User: What chemical problem does this site on FtsQ, a cell division protein from Bacteroidota, pose for an antibody Fv? These are the sequences.

Target: MIAFIQHDKFWKAQVAQLDMNSRGEITILPQVTGQLVEFGSAVDFENKFRKLMIFYKEILPTRGWTRYKRINLEYDGQIIAE

Starting Fv: VH: QVQLQESGPGLVAPSQSLSITCTVSGFSLTNYAVNWVRQPPGKGLEWLGMILHDDKTSYNSALKSRLSISKDNSKSQVFLKMNSLHTDDTARYYCARVRNSALDYWGQGTTVTVSS VL: DIVLTQSPASLSASVGETVTITCRASGNEPGFNAWYQQKQGKSPQLLVYYADSLADGVPSRFSGSGSGTQYSLKINSLQPDDFGSYYCQHIVDSLYTFGGGTKLEIK

The predicted pose of the binder on its target:
Amino acid sequence: MIAFIQHDKFWKAQVAQLDMNSRGEITILPQVTGQLVEFGSAVDFENKFRKLMIFYKEILPTRGWTRYKRINLEYDGQIIAE
Amino acid sequence: QVQLQESGPGLVAPSQSLSITCTVSGFSLTNYAVNWVRQPPGKGLEWLGMILHDDKTSYNSALKSRLSISKDNSKSQVFLKMNSLHTDDTARYYCARVRNSALDYWGQGTTVTVSS
Amino acid sequence: DIVLTQSPASLSASVGETVTITCRASGNEPGFNAWYQQKQGKSPQLLVYYADSLADGVPSRFSGSGSGTQYSLKINSLQPDDFGSYYCQHIVDSLYTFGGGTKLEIK
């Protein structure tokens, strides 16, 4: 996961902070937004980053960059944003 | 290994209520959302609603006043209830699992006929 | 409320041809895109998620493309087993919308 971030130009620029708790749950603080990204575990991280990329590239420019405070990628299904 | 199976009443009279049960296996309802979708004979797919891992629900706005989705995680069952049935509610009813913002596994569906 | 316009509504093509089906969401409401195949008398099956990712077991002659509000499904080198109905789907804010479907008939 960390190597993936460091070798991706977009994610290297966007991941300002990455925290992991004692249960292996990851939280990401993006550079460009004040959003808290609740990533969950590193399992299936490439698909989670693809989902987040679609959200940033396709959805947020239209719906507003400040519309959501938290984005949850932990649960399979869909992005849960508030 | 992932399976979903719908069970419903088959024939229902107009103005009555419809109840359908989706029984799932191979995954936990605490980790995955489940959608309900219907298909009238010879017609396209219509989304009805969804229940998330944490019991939050979302519904098709045109049907929301008549729909209720609930689940029992310990029984691996999701429930669809629709009130005030019309003959236009005659359809095959599916449940489907959500993964990667898509419906990756579907039940075989159960046909419900609303006949006056 | 999003209307998902799928084109064409029906299509006849010969084995070996390439076909393209298109899907457009109403308004400026971008979201996630998926494509499904439904053979006569069967449940739908996922073909494409995230606009261009193939589901497991889907042949590489299928491909998805597009972004924002406009998406396409392309089937190269059409096979007899490919006839049936195809549906696009648009997902945003826990709301799912299906296109009207495309019936693909093999000549």
């Amino acid at each position: 996961m960390i190597a993936f971030i460091q070798h991706d130009k977009f994610w290297k620029a966007q991941v300002a902070q990455l925290d992991m708790n004692s249960r292996g749950e990851i939280t990401i603080l993006p550079q460009v937004t004040g959003q808290l990204v609740e990533f969950g575990s590193a399992v299936d991280f490439e698909n989670k980053f693809r989902k987040l990329m679609i959200f940033y590239k396709e959805i947020l420019p239209t719906r507003g960059w400040t519309r959501y405070k938290r984005i949850n990628l932990e649960y399979d299904g869909q992005i849960i944003a508030e | 290994q992932v399976q979903l199976q719908e069970s419903g009443p088959g024939l229902v009279a107009p103005s009555q209520s419809l109840s359908i049960t989706c029984t799932v296996s191979g995954f936990s309802l605490t980790n995955y959302a489940v959608n309900w979708v219907r298909q009238p004979p010879g017609k396209g797919l219509e989304w009805l609603g969804m229940i998330l891992h944490d019991d939050k629900t979302s519904y098709n706005s045109a049907l929301k006043s008549r729909l209720s989705i609930s689940k029992d995680n310990s029984k691996s069952q999701v429930f669809l209830k629709m009130n005030s049935l019309h003959t236009d509610d005659t359809a095959r009813y599916y449940c489907a699992r959500v993964r990667n913002s898509a419906l990756d596994y579907w039940g075989q569906g159960t046909t419900v006929t609303v006949s006056s | 409320d999003i209307v998902l316009t799928q084109s064409p509504a029906s299509l006849s093509a010969s084995v070996g041809e390439t076909v393209t089906i298109t899907c457009r969401a109403s308004g400026n409401e971008p979201g996630f895109n998926a494509w499904y195949q439904q053979k006569q008398g069967k449940s739908p099956q996922l073909l494409v998620y995230y606009a261009d990712s193939l589901a497991d077991g889907v042949p590489s002659r299928f491909s998805g493309s597009g972004s924002g509000t406009q998406y396409s499904l392309k089937i190269n080198s059409l096979q007899p087993d490919d006839f049936g109905s195809y549906y696009c789907q648009h997902i945003v804010d826990s709301l799912y919308t299906f296109g009207g479907g495309t019936k693909l008939e093999i000549k």

Expert: The Fv must cover nonpolar side chains while satisfying the charges around them. A helical stretch of FtsQ places Ile54, Phe55 and Ile59 among Arg50, Lys51, Glu58 and Arg63, and a nearby loop runs from Tyr75 through acidic Asp76 to Ile79. VL starts mainly against the helical stretch, and VH against the loop.

Every structure and effect here comes from a model's prediction of the interface, not from measurement. Numbering is sequential along each chain. Binder residues carry VH or VL, and unlabelled residues belong to FtsQ. The template is the best design so far.

User: In what direction, if any, would VH His53→Leu + VL Tyr50→Phe move binding?

Expert: Downward, by prediction. In the template, VH His53 rests against Tyr75, while VL Tyr50 lies along Arg50, Lys51 and Ile54 and has a backbone hydrogen bond with Arg50. Both substitutions remove polar groups, but the candidate's placement is too uncertain to show which matters.

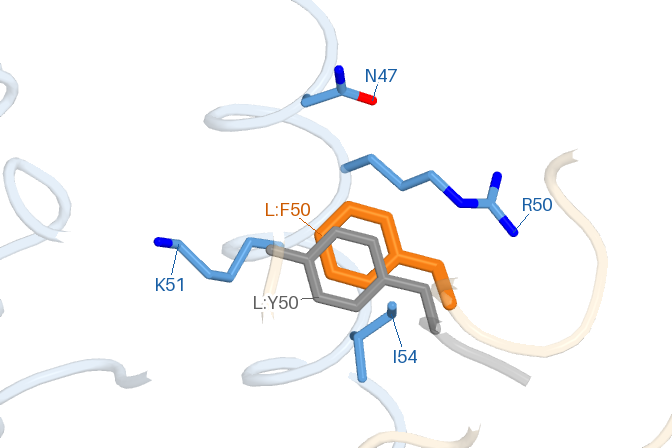
VL Tyr50→Phe near Asn47, Arg50, Lys51 and Ile54, with the old side chain gray, the new one orange and target residues blue. Each close-up shows one of several predicted models, with close polar atoms joined by dashes; a bond that most other predictions lack is treated as absent in the text.

User: Would VH Ser101→Thr + VL Gly31→Leu bind more weakly than the template, or more strongly?

Expert: More weakly, the model suggests. VH Ser101 only grazes Lys51, Gly77 and Gln78, and VL Gly31 grazes Ile59. The added bulk may not fit, though no reliable binding geometry emerges to confirm that.

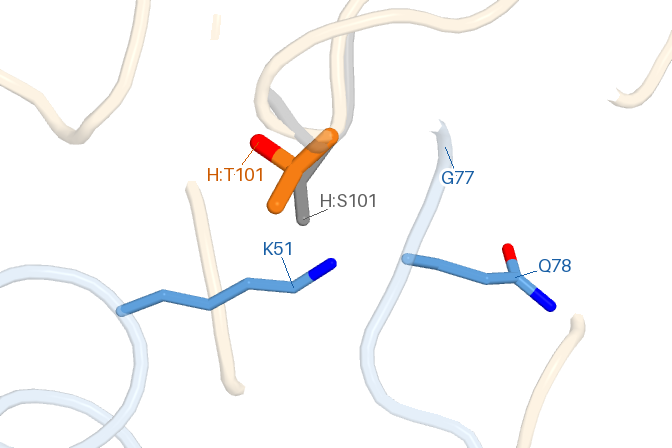
VH Ser101→Thr, laid onto the earlier design's pose, near Lys51, Gly77 and Gln78.

User: Is VH Ser101→Asp + VL Val92→Leu affinity-enhancing, affinity-reducing or neutral?

Expert: Affinity-enhancing, as predicted. VH Asp101 turns a glancing contact into packing on Gln78, a backbone-to-backbone hydrogen bond with Gly77 and a hydrogen bond to the Ile79 backbone. The longer VL Leu92 keeps valine's contact with Arg63 and also reaches Ile59.

Nearby, VH Asn100 gains hydrogen bonds to Asn47 and the backbone of Asp76 and Gly77, although VH Arg99 loses its salt bridge to Asp44. Better pairing with the loop backbone and fuller nonpolar packing may both contribute. This becomes the template.

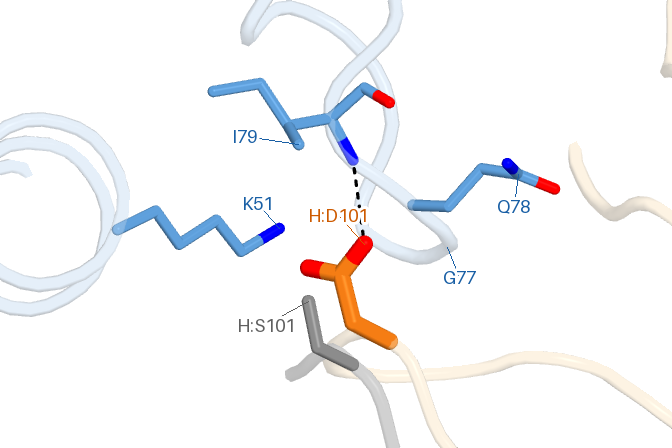
VH Ser101→Asp beside Lys51, Gly77, Gln78 and Ile79.

User: Which way would VH Leu52→Arg + VH Arg99→Lys shift binding?

Expert: Predicted binding stays about where it is, so the template stands. VH Arg52 trades leucine's contact with Gln78 for packing on Ile80 and a salt bridge to Glu82. VH Lys99 lies against Asp76 as arginine does. Elsewhere, the salt bridge from VL Asp52 to Arg50 disappears, perhaps offsetting the new one.

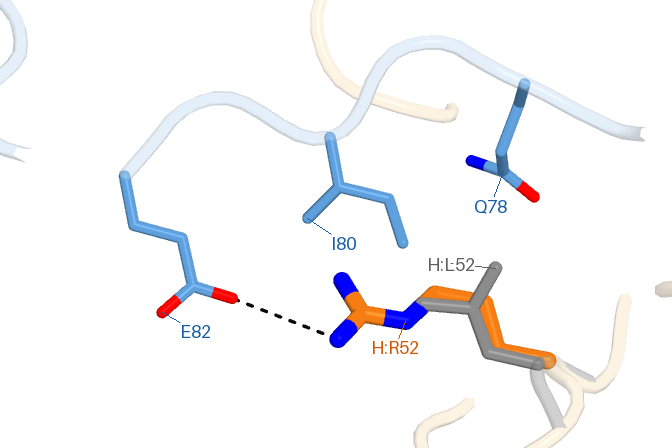
VH Leu52→Arg with Gln78, Ile80 and Glu82.

User: Would VH Asn31→Gly + VL Ile91→Tyr be weaker or stronger?

Expert: Stronger, most likely, in the prediction. VL Ile91 has no consistent contact with FtsQ, whereas tyrosine reaches Gln78 and hydrogen bonds to the Ile79 backbone. A long ring with a polar tip seems suited to that gap. VH position 31 only brushes Tyr75 either way, so tyrosine is the likelier contributor, though it is not tested alone. Both substitutions enter the template.

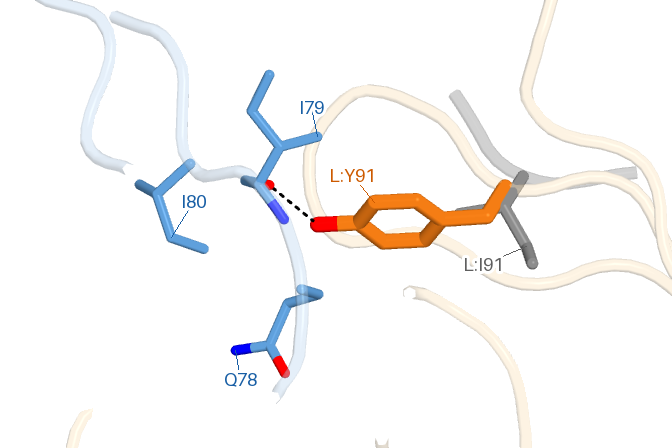
VL Ile91→Tyr with Gln78, Ile79 and Ile80.

User: How would you classify VH Arg99→Leu + VL Ser53→Ala?

Expert: Neutral for predicted affinity. VH Leu99 still touches Asp76 but cannot form the salt bridge that arginine makes with it in this template. VL position 53 remains at the fringe of Arg50. The lost bridge may be worth little, or a new one from VH Lys56 to Glu82 may compensate. Neither substitution is kept.

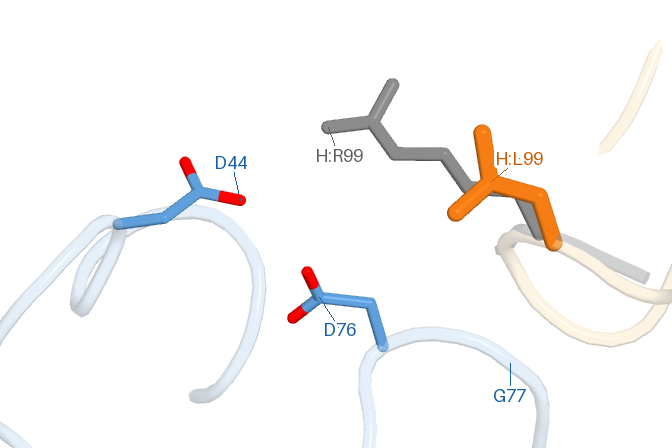
VH Arg99→Leu near Asp44, Asp76 and Gly77.

User: In what direction would VH Leu52→Phe + VH Asn100→Arg move binding?

Expert: In neither; the prediction is about level. VH Phe52 packs against Gly77 and Gln78 in place of leucine's Ile80. VH Arg100 gives up asparagine's hydrogen bonds to Asn47 and Gly77, but still touches Asn47, keeps a backbone hydrogen bond with Asp76 and pairs with Asp44. This looks like an even exchange, and the template stays.

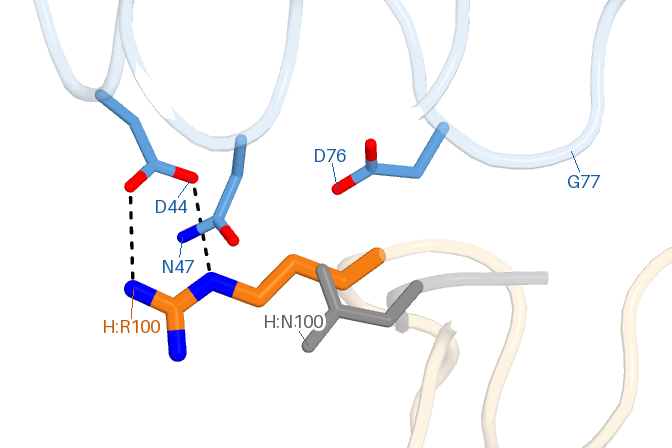
VH Asn100→Arg among Asp44, Asn47, Asp76 and Gly77.

User: Would VH Leu52→Ile + VL Gly31→Asp bind more weakly or more strongly?

Expert: More weakly, by prediction, even though VL Asp31 gains a salt bridge to Arg63. VH Ile52, branched closer to its backbone, loosens leucine's contact with Ile80. VL Pro30 leaves Arg63, and VH Asn100 loses its backbone bond to Asp76. Both replacements for VL Gly31 appear in poorer candidates, hinting that a side chain there disturbs the fit.

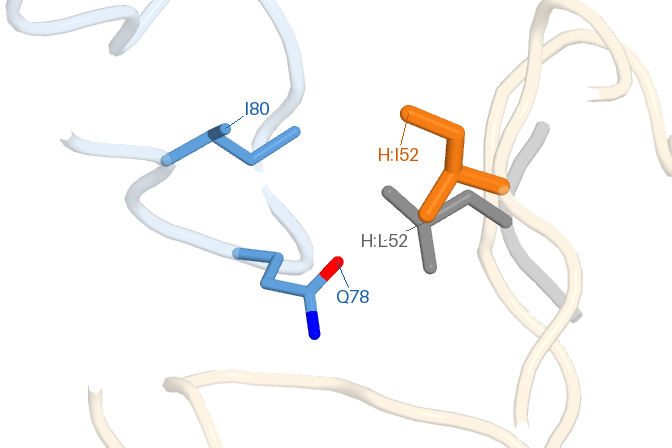
VH Leu52→Ile with Gln78 and Ile80.

User: Is VH His53→Glu + VL Phe32→Ala enhancing, reducing or neutral?

Expert: Strongly affinity-reducing in the model, with no dependable placement of the Fv. In the template, VL Phe32 nestles among Ile54, Phe55, Ile59, Ile79 and Lys51, a largely nonpolar pocket that a methyl group could hardly fill. Glutamate also replaces the VH His53 ring against Tyr75, so the loss may have both sources.

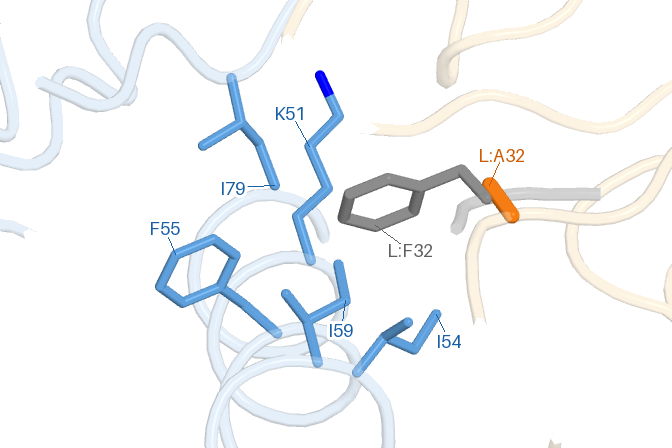
VL Phe32→Ala amid Lys51, Ile54, Phe55, Ile59 and Ile79.

User: Where would VH Ala33→Leu + VL Tyr91→Ser take binding?

Expert: Downward, as computed. VH Leu33 packs on Gln78, which alanine only skims, but VL Ser91 loses tyrosine's contacts with Gln78 and the Ile79 backbone. Serine has a hydroxyl too, yet is apparently too short to deliver it.

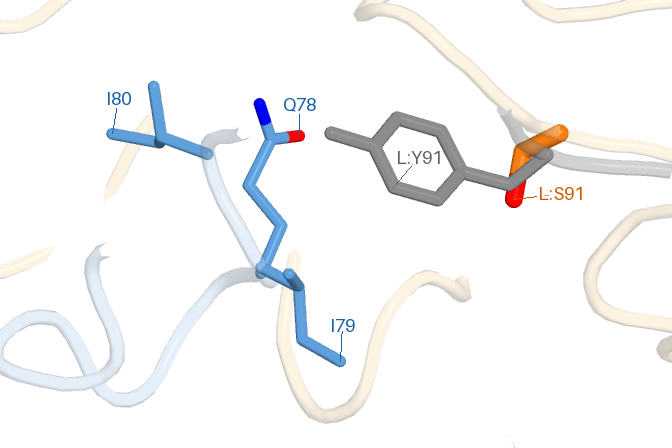
VL Tyr91→Ser near Gln78, Ile79 and Ile80.

User: Would VH Asp101→Arg + VL Asp52→Tyr be weaker or stronger?

Expert: Much weaker, the model predicts, and the complex is too uncertain to read new contacts from. VH Asp101 fits against Gly77, Gln78 and the Ile79 backbone, where a long cation could crowd the loop and repel nearby Lys51. Tyrosine also removes the charge with which VL Asp52 pairs with Arg50.

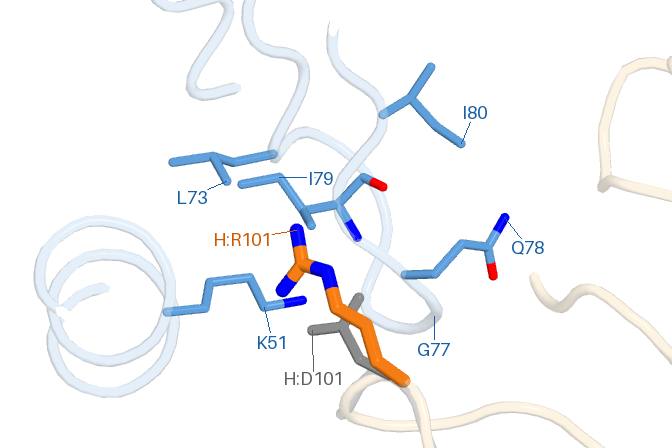
VH Asp101→Arg, laid onto the earlier design's pose, near Lys51, Gly77, Gln78 and Ile79.

User: How does VH Asn100→Ser + VL Phe32→Val classify?

Expert: As sharply affinity-reducing, by prediction. VL Val32 merely brushes Ile59, abandoning the rest of the pocket that phenylalanine fills. VH Ser100 keeps the backbone bond to Gly77 but loses those to Asn47 and Asp76. Valine, like alanine, suggests that being nonpolar is not enough for this pocket without sufficient size.

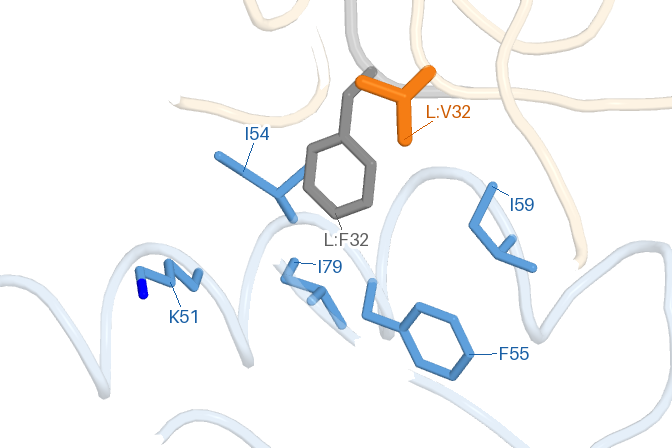
VL Phe32→Val with Lys51, Ile54, Phe55, Ile59 and Ile79.

User: In what direction would VH Asn100→Ala + VL Leu92→Ile move binding?

Expert: Downward, in the prediction. VL Ile92 touches Ile59 and Arg63 just as leucine does, while VH Ala100 loses the hydrogen bonds to Asn47 and Asp76 and keeps the one to Gly77. That points toward VH position 100, where asparagine and arginine engage Asn47 and Asp76, but the shorter serine and alanine do not.

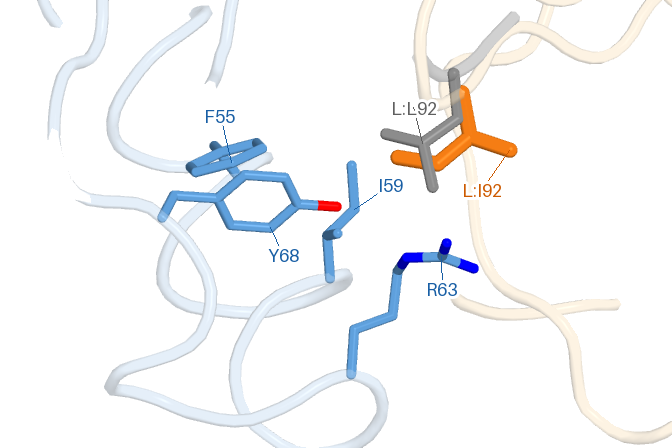
VL Leu92→Ile near Phe55, Ile59, Arg63 and Tyr68.

User: Would VH His53→Lys + VL Asn28→Ser bind more weakly or more strongly?

Expert: More weakly, according to the model. VH Lys53 keeps the Tyr75 contact and adds a hydrogen bond to the Glu74 backbone, while VL position 28 stays at the edge of Thr62. These contacts do not explain the drop. Small shifts elsewhere might, since VH Val98 leaves Gly77 and VH Asn100 loses its backbone bond to Asp76.

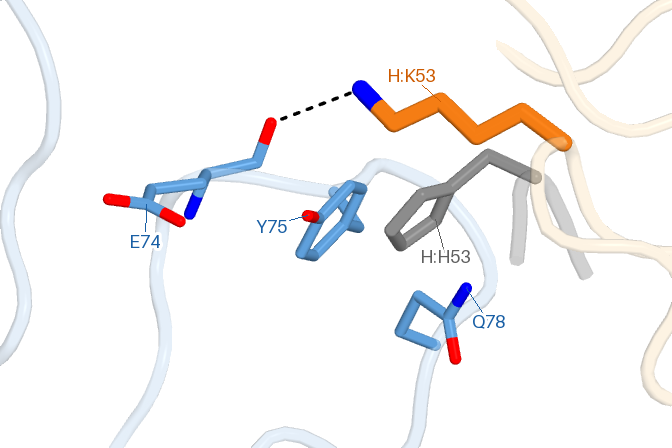
VH His53→Lys with Glu74, Tyr75 and Gln78.

User: Is VL Ser53→Thr + VL Asp93→Lys enhancing, reducing or neutral?

Expert: Affinity-reducing, as modelled. VL Asp93 forms a salt bridge with Arg63 and a hydrogen bond with Tyr68. Lysine loses both and sets a positive charge beside Arg63. That reversal probably outweighs the packing and hydrogen bond that VL Thr53 gains with Arg50.

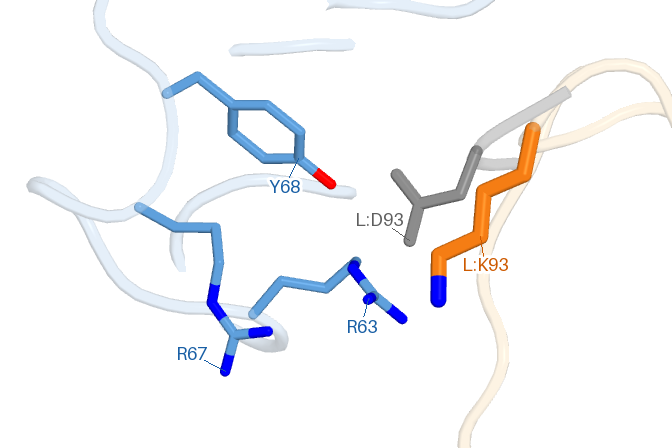
VL Asp93→Lys near Arg63, Arg67 and Tyr68.

User: Which way would VH Val98→Ala + VH Arg99→Lys shift binding?

Expert: Upward, by a large predicted margin, and this becomes the template. VH Ala98 keeps valine's contact with Gly77 but drops Gln78. VH Lys99 gives up arginine's salt bridge and only skirts Asp76 and Gly77. Meanwhile, VH Leu52 gains packing on Gln78, and VH Asp101 on Lys51.

The contacts alone hardly explain so large a gain. Smaller side chains may let the VH loop settle more comfortably. VH Lys99 also appears in an earlier neutral candidate, which hints at a role for alanine without isolating it.

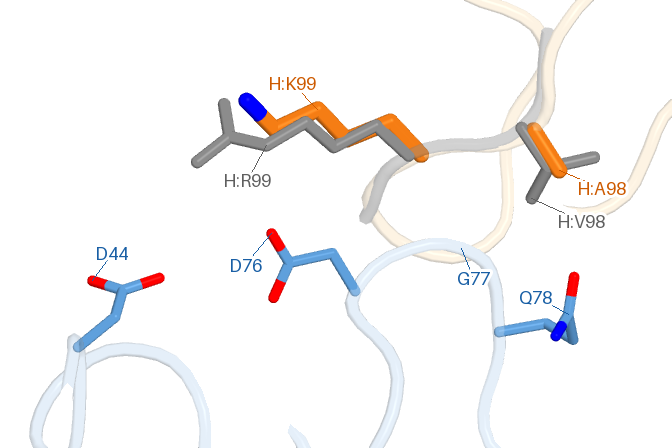
VH Val98→Ala + VH Arg99→Lys near Asp44, Asp76, Gly77 and Gln78.

User: Would VH Tyr32→Asp + VL Tyr91→Leu be weaker or stronger?

Expert: Far weaker, by prediction. VH Tyr32 packs against Asp76 and hydrogen bonds to it, whereas aspartate, which shares that residue's negative charge, makes no lasting contact. VL Leu91 only grazes Gln78 and has no hydroxyl for the Ile79 backbone. Each lost tyrosine plausibly contributes.

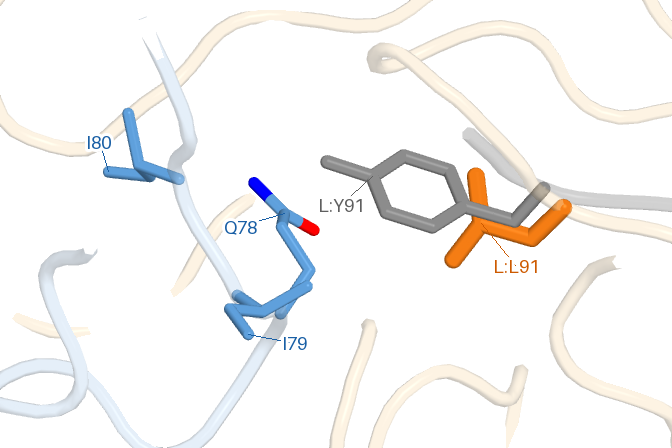
VL Tyr91→Leu with Gln78, Ile79 and Ile80.

User: Which design is best overall?

Expert: It is the template carrying VH Asn31→Gly + VH Val98→Ala + VH Arg99→Lys + VH Ser101→Asp + VL Ile91→Tyr + VL Val92→Leu. Its interface is modelled with confidence, and its predicted binding is far better than that of the start.

Final Fv: VH: QVQLQESGPGLVAPSQSLSITCTVSGFSLTGYAVNWVRQPPGKGLEWLGMILHDDKTSYNSALKSRLSISKDNSKSQVFLKMNSLHTDDTARYYCARAKNDALDYWGQGTTVTVSS VL: DIVLTQSPASLSASVGETVTITCRASGNEPGFNAWYQQKQGKSPQLLVYYADSLADGVPSRFSGSGSGTQYSLKINSLQPDDFGSYYCQHYLDSLYTFGGGTKLEIK

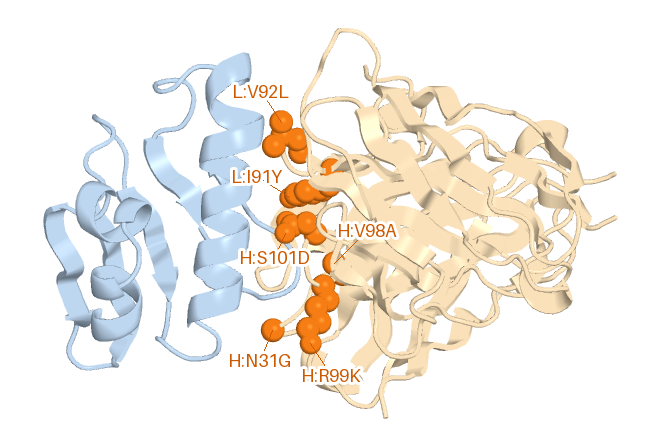
The whole final complex, with FtsQ pale blue, the Fv pale orange and side chains that differ from the start as orange spheres.

User: What does FtsQ want from a binder?

Expert: Because the substitutions come in pairs, preferences at single positions are inferences. On the helical side, the predictions favor a large aromatic residue, VL Phe32, in the pocket around Ile54, Phe55 and Ile79, with nonpolar VL Leu92 against Ile59. They also favor acids facing the arginines, with VL Asp93 at Arg63 and, less certainly, VL Asp52 at Arg50.

Along the loop, they favor hydrogen bonds to the target's backbone, made by VH Asn100, VH Asp101 and VL Tyr91. VH Asp101 also pairs with Lys51 in the final design. The rings of VH Tyr32 and VH His53 cover Asp76 and Tyr75, and compact VH Ala98 with VH Lys99 fits best among the combinations tried. VH positions 52 and 99 tolerate some variety.

The predictions argue against shrinking VL Phe32, VL Tyr91 or VH Asn100, adding a side chain at VL Gly31, and placing positive charge at VH position 101 or VL position 93. They also discourage trading a well-fitted contact for an extra salt bridge at the rim.